The starting design was a nanobody (VHH) modelled against a bacterial VapC family toxin from a type II toxin-antitoxin system, with all three CDRs and part of its framework touching the target.

Target sequence: MKILLDTHLLIWAKTLPARLPQAAREAIVDELAAPYFSTVSIWEASIKFGLGRDDSSLVEPRRLRSVLLESGFEELDLSARHALAVSDLPLHHGDPFDRMLITQAKLEAMLFLTADKELAEYGDPVRLVG

Starting nanobody: QVQLVESGGGLVQAGGSLRLSCAASGRTSSIYRMGWFRQAPGKERDIVAAIFVSDGTTYYADSVKGRFTISRDNAKNTVYLQMNSLKPEDTAVYYCNAKERSFGEPGGVSSWGQGTQVTVSS

Here is the predicted structure of the unmutated complex.
């Protein structure tokens, strides 16, 4: 099962693991799971780290990427195919990072894990874990 | 290839303690996670605890949190499971697991030990 984590879950997994919901923790260590992070999440983290807001400032983005790779996460690059397909996603939610992540998960046949209740409206492949 | 050898299982009374050890040998440089799983009779194999090599982050099943501690000796590629306050429900075969990064294999590749029996009598 390919599993794409949203940006906050990735940051929590490597900085504040006690905040990570049990279902997300189990998914990361599941024998049959292949956990992924998107370069979209690295981009989001880079922007928000520079702003110094919320949990996104807890880890420098270069370090976040390095630790995720060392922890066996696979890196998902952003392609033109992903970027073009985002226009087909319904306008339930305005955050461009989340919209891109959901689009990537759909196109790459991944389960998308998020603690954001607003994203559950998209249905498959979004899985609420918080 | 990675080879895993478990030790430390046995029979213990409820409330007692055991310490499991797992030594990794072979091509260990690609191991990114080690852990313990257990399988009770008639049940599926379940995660007990895991530790990530790079940053030492640990994960525990809710059923063992506060009672079990996973730790690692990097110099010897050995992982330990300290099991305290054992309950009859902890009775199972305990398996050591190592996950390795593997080019072209999302999520990597698992290696498993042969298992060690832990029996907790009431």

Numbering runs sequentially along each chain, without an antibody scheme. The target's Val29, in a helix, was surrounded by the binder's Arg33, Ile47, Phe52 and Tyr59. The binder's Tyr32 rested against the target's Ser71 and Gly72, its Asp55 formed a salt bridge with Lys14, and its Pro106 lay over the strand residues Tyr36 and Glu74. All structures and effects on binding described here were computed, not measured.

## Round 1: F52I

F52I, in CDR2, came out far behind the starting design in the prediction. Phe52 had touched the target's Val29 and Ser71, but with isoleucine the model could not place the nanobody reliably. Both side chains are hydrophobic, so the broad aromatic ring probably mattered.

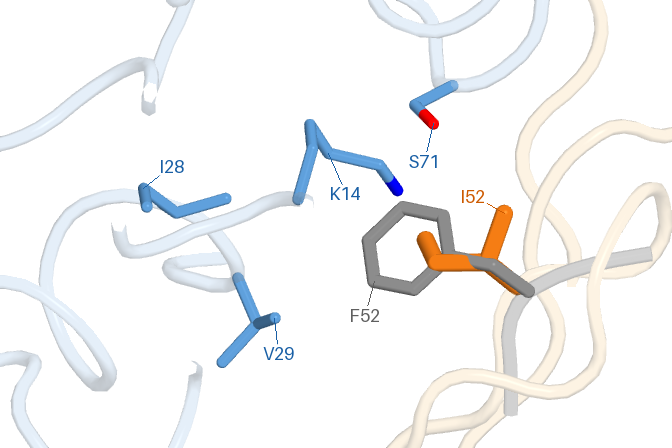
F52I near the target's Val29 and Ser71, with the old side chain gray, the new one orange and target residues blue. These views use one predicted model apiece and draw its polar contacts as dashes; the text follows the consensus of the predictions, so the two can differ.

## Round 2: Y59N

The replacement Y59N, also in CDR2, ranked much worse. Tyr59 had lain against the target's Leu20, Arg25 and Val29, and no dependable pose emerged without it. A short polar amide is probably a poor partner for this largely nonpolar patch.

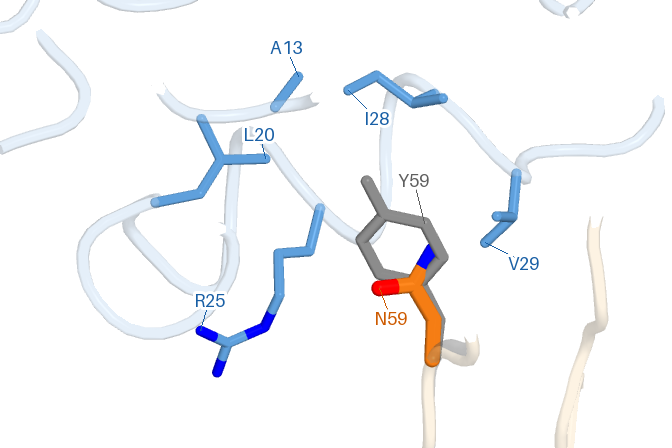
Y59N laid onto the earlier pose, near the target's Leu20, Arg25 and Val29.

## Round 3: Y59H

With Y59H, the nanobody was far less likely to bind, by the model. Its placement was again uncertain. Histidine keeps a ring, but a smaller, more polar one, which apparently could not stand in for tyrosine against the target's Leu20 and Val29.

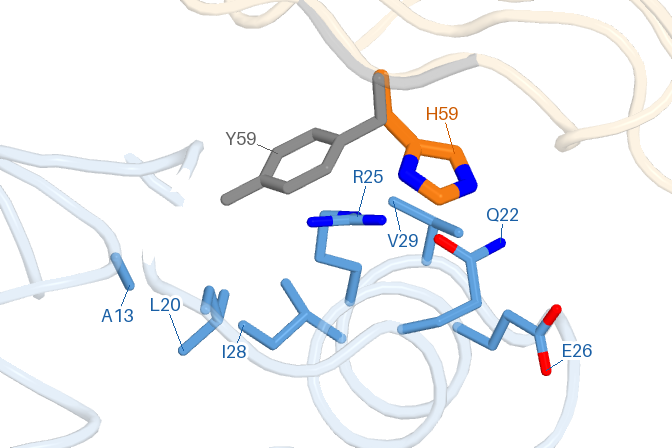
Y59H laid onto the earlier pose, near the target's Leu20, Arg25 and Val29.

## Round 4: G107M

G107M, in CDR3, ranked worse. Gly107 had only grazed the target's Ala33, Ala34 and Glu74, whereas methionine settled against Leu32 and Ala34. The binder's Phe52 also reached the target's Ile28, and its Lys99 gained a salt bridge to Glu31. These gains do not explain the result, though the loop may have needed glycine's backbone freedom.

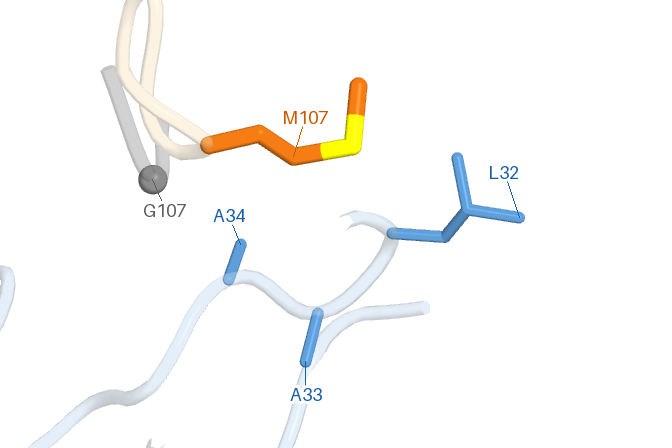
G107M beside the target's Leu32, Ala33 and Ala34.

## Round 5: Y32F

Y32F, in CDR1, came out ahead in the prediction and became the working design. Phenylalanine touched the target's Ser71 and Gly72 just as tyrosine had, so the contacts offer no explanation. Possibly the hydroxyl had been costly to strip of water without giving anything back.

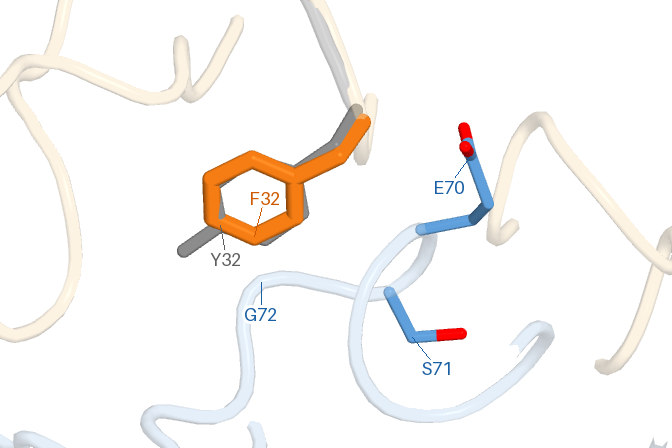
Y32F beside the target's Glu70, Ser71 and Gly72.

## Round 6: F52W

F52W ranked about level with the working design and was not kept. Tryptophan retained the contacts with the target's Val29 and Ser71, reached Ile28 and hydrogen-bonded to the Ser71 backbone. The binder's Asp62 gained a hydrogen bond to the target's Gln22, but its Arg33 lost both its contact with Val29 and its hydrogen bond to that backbone. Gains and losses may have cancelled.

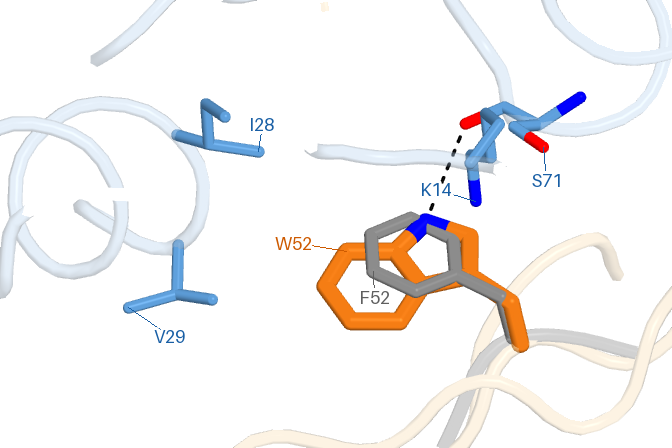
F52W among the target's Lys14, Ile28, Val29 and Ser71.

## Round 7: Y59S

Y59S fell far behind in the prediction. In the working design, Tyr59 lay along the target's Arg25, Glu26 and Val29, while the serine variant had no convincing pose. Serine is small and polar, and would likely leave this helix face uncovered.

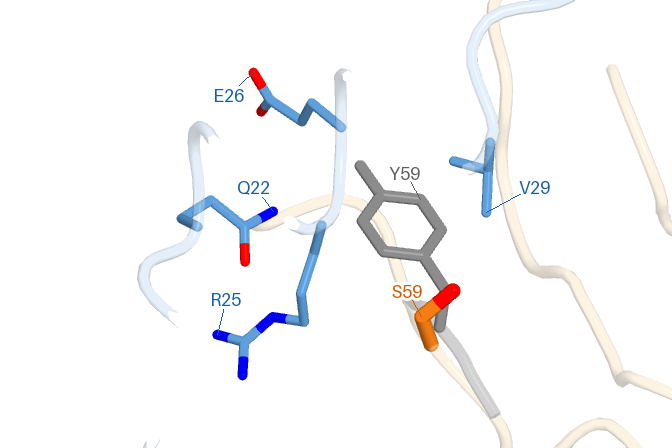
Y59S laid onto the earlier pose, near the target's Arg25, Glu26 and Val29.

## Round 8: Y59D

By the model, Y59D made binding much less likely. No trustworthy complex was produced. Aspartate could in principle pair with the target's Arg25, but it would also put a negative charge near Glu26 and offer Val29 little nonpolar surface.

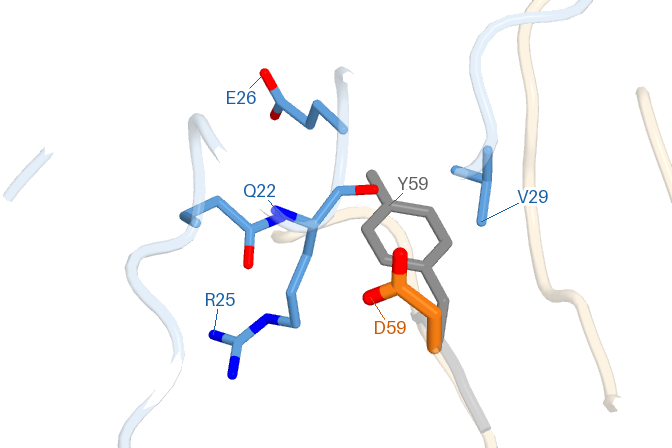
Y59D laid onto the earlier pose, near the target's Arg25, Glu26 and Val29.

## Round 9: P106I

P106I, in CDR3, ranked far worse. Pro106 had sat against the target's Tyr36 and Glu74, and with isoleucine the binding mode became uncertain. Proline restricts the backbone, so it may have held the loop in a shape that another hydrophobic residue could not maintain.

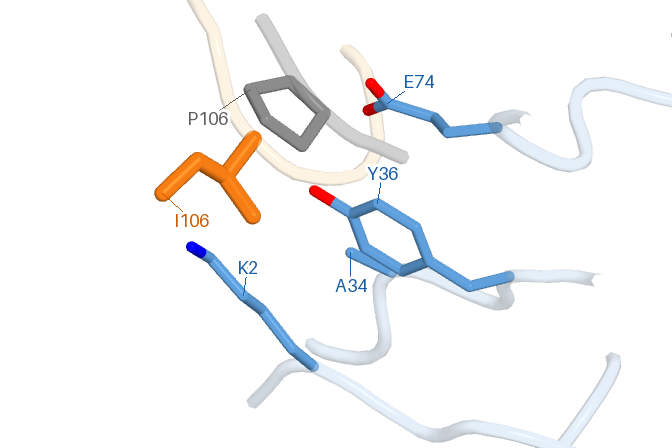
P106I near the target's Ala34, Tyr36 and Glu74.

## Round 10: P106F

The prediction put P106F far behind the working design. A phenyl ring could plausibly stack with the target's Tyr36, yet the model found no reliable arrangement. This again suggested a need for proline's compactness or rigidity.

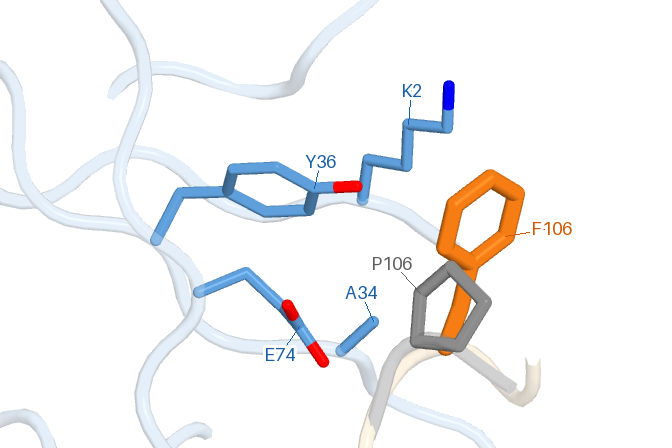
P106F near the target's Ala34, Tyr36 and Glu74.

## Round 11: Y59I

Y59I ranked better and joined Y32F in the working design. Where tyrosine had touched the target's Arg25, Glu26 and Val29, isoleucine touched Arg25, Ile28 and Val29. The binder's Thr57 came against the target's Lys14 and its Tyr60 backbone hydrogen-bonded to Arg25, although Phe52 lost touch with Val29. Taken with the four polar replacements, this suggested that position 59 needed substantial nonpolar surface, with or without a ring.

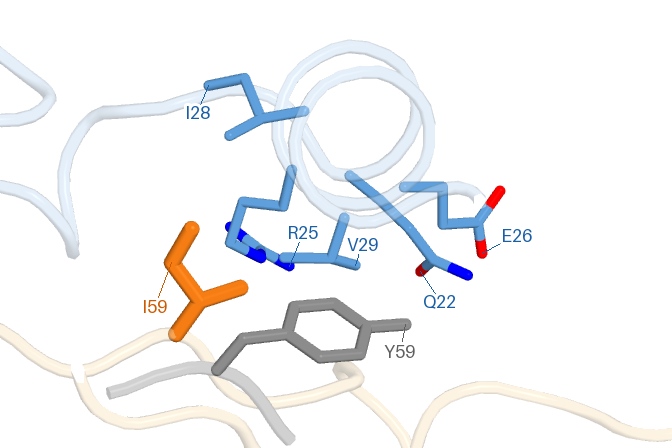
Y59I beside the target's Arg25, Glu26, Ile28 and Val29.

## Round 12: F52S

F52S left the nanobody far less likely to bind, by the model. Phe52 had by now been touching only the target's Ser71, yet with serine the pose could not be trusted. Since only tryptophan had matched phenylalanine, a large aromatic side chain seemed necessary.

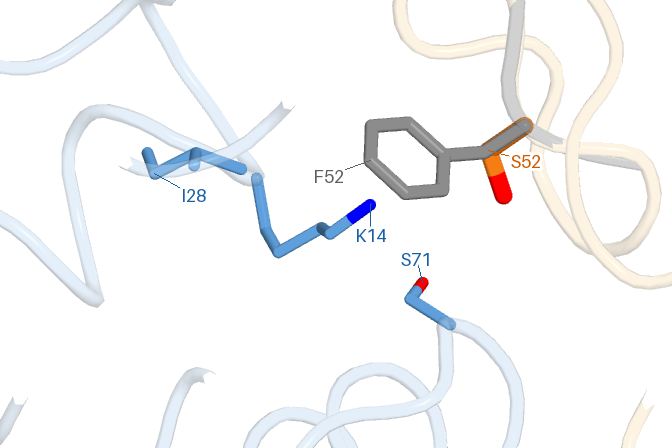
F52S laid onto the earlier pose, near the target's Lys14, Ile28 and Ser71.

## Round 13: T57V

T57V, in CDR2, made no real difference to the ranking and was set aside. Threonine had touched and hydrogen-bonded to the target's Lys14. Valine, similar in shape but lacking the hydroxyl, touched Lys14 and Pro17, while the binder's Ile59 lost contact with the target's Ile28. The hydrogen bond appeared to be exchangeable for nonpolar contact.

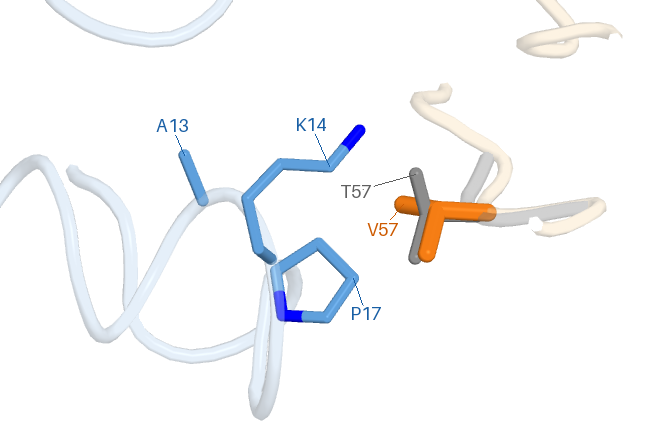
T57V beside the target's Ala13, Lys14 and Pro17.

## Round 14: K99P

K99P, in CDR3, came out behind in the prediction. Lys99 had hydrogen-bonded to the backbone of the target's Glu31, whereas proline, which has no donor, made no lasting contact. The binder's Ile59 also lost the target's Ile28 and Val29, suggesting that the disturbance spread beyond the loop.

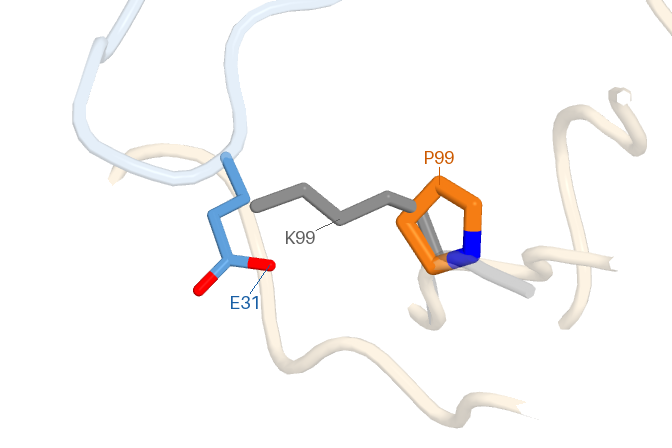
K99P near the target's Glu31.

## Round 15: P106F

P106F, now on the working design carrying Ile59, ranked much worse. This time phenylalanine touched the target's Glu74, as proline had, but the binder's Arg101 lost its hydrogen bond to the backbone of the target's Glu70. That loss fits the idea that proline shapes the surrounding loop.

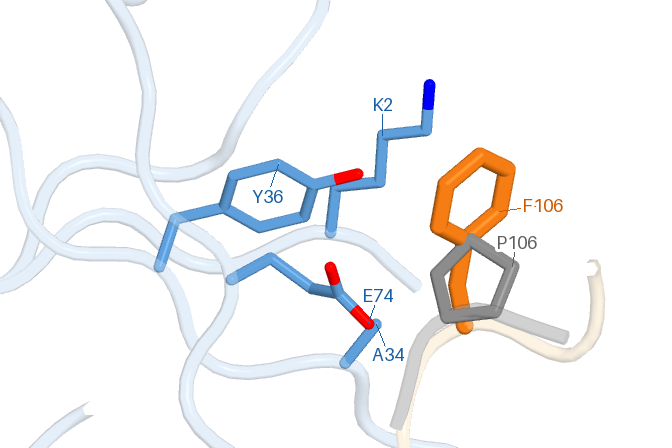
P106F near the target's Ala34, Tyr36 and Glu74.

## Round 16: R33K

With R33K in CDR1, the model rated binding as less likely. Arginine had hydrogen-bonded to the backbone of the target's Ile28 and Val29 and leaned against Val29. Lysine kept only the Ile28 bond, and the binder's Thr57 stopped resting against the target's Lys14. The charge was unchanged, so arginine's broad, multi-donor guanidinium group was probably what counted.

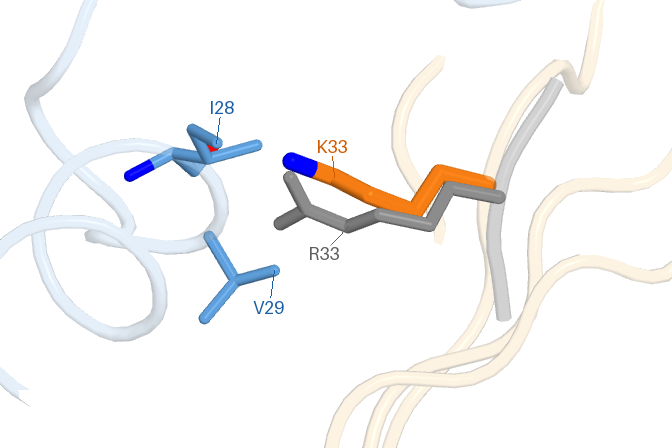
R33K beside the target's Ile28 and Val29.

## Round 17: K99R

K99R came out ahead in the prediction and was kept. Arginine preserved the hydrogen bond to the backbone of the target's Glu31 and also lay against that residue, although the binder's Ile59 lost contact with the target's Val29. A larger, flat cationic group plausibly suits this acidic loop.

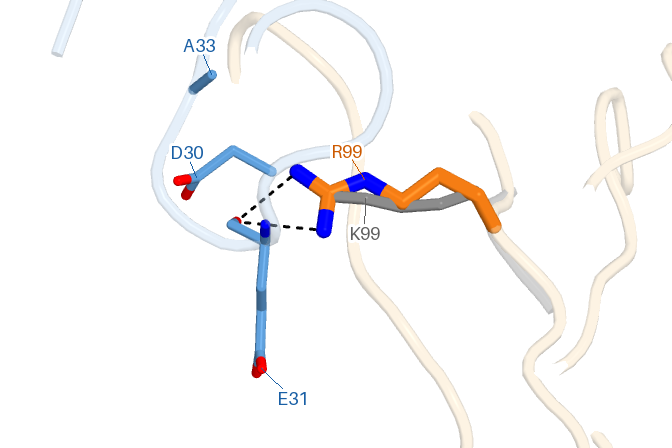
K99R beside the target's Asp30, Glu31 and Ala33.

## The final design

The best design overall combined Y32F, Y59I and K99R. It ranked far better than the start, and its interface was predicted with confidence.

Final nanobody: QVQLVESGGGLVQAGGSLRLSCAASGRTSSIFRMGWFRQAPGKERDIVAAIFVSDGTTIYADSVKGRFTISRDNAKNTVYLQMNSLKPEDTAVYYCNARERSFGEPGGVSSWGQGTQVTVSS

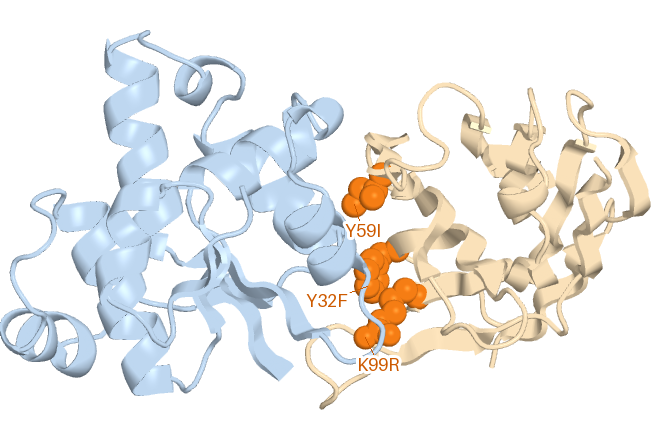
The whole final complex, with the target pale blue, the binder pale orange and side chains that differ from the start as orange spheres.

## What this target wants

The predictions favored nonpolar cover for the target's helix from Arg25 to Val29, best supplied by isoleucine at binder position 59. Near the target's Ser71 and Gly72 they favored aromatic rings: phenylalanine over tyrosine at binder position 32, and phenylalanine or tryptophan at 52. Arginine was preferred to lysine at binder positions 33 and 99, where it bonded to the target's backbone at Ile28 and Glu31. Facing the target's Glu74 strand, the binder's original Pro106 and Gly107 ranked best, while position 57 accepted threonine or valine.

The binder's Ile47 against the target's Val29, Asp55 paired with Lys14, Asp62 paired with Arg25 and Trp112 against Glu31 also contributed contacts to the final model, but were never varied.

The predictions argued against polar or acidic replacements at binder position 59, smaller nonaromatic ones at 52, proline at 99, and bulky side chains at 106 or 107, even when they added contacts.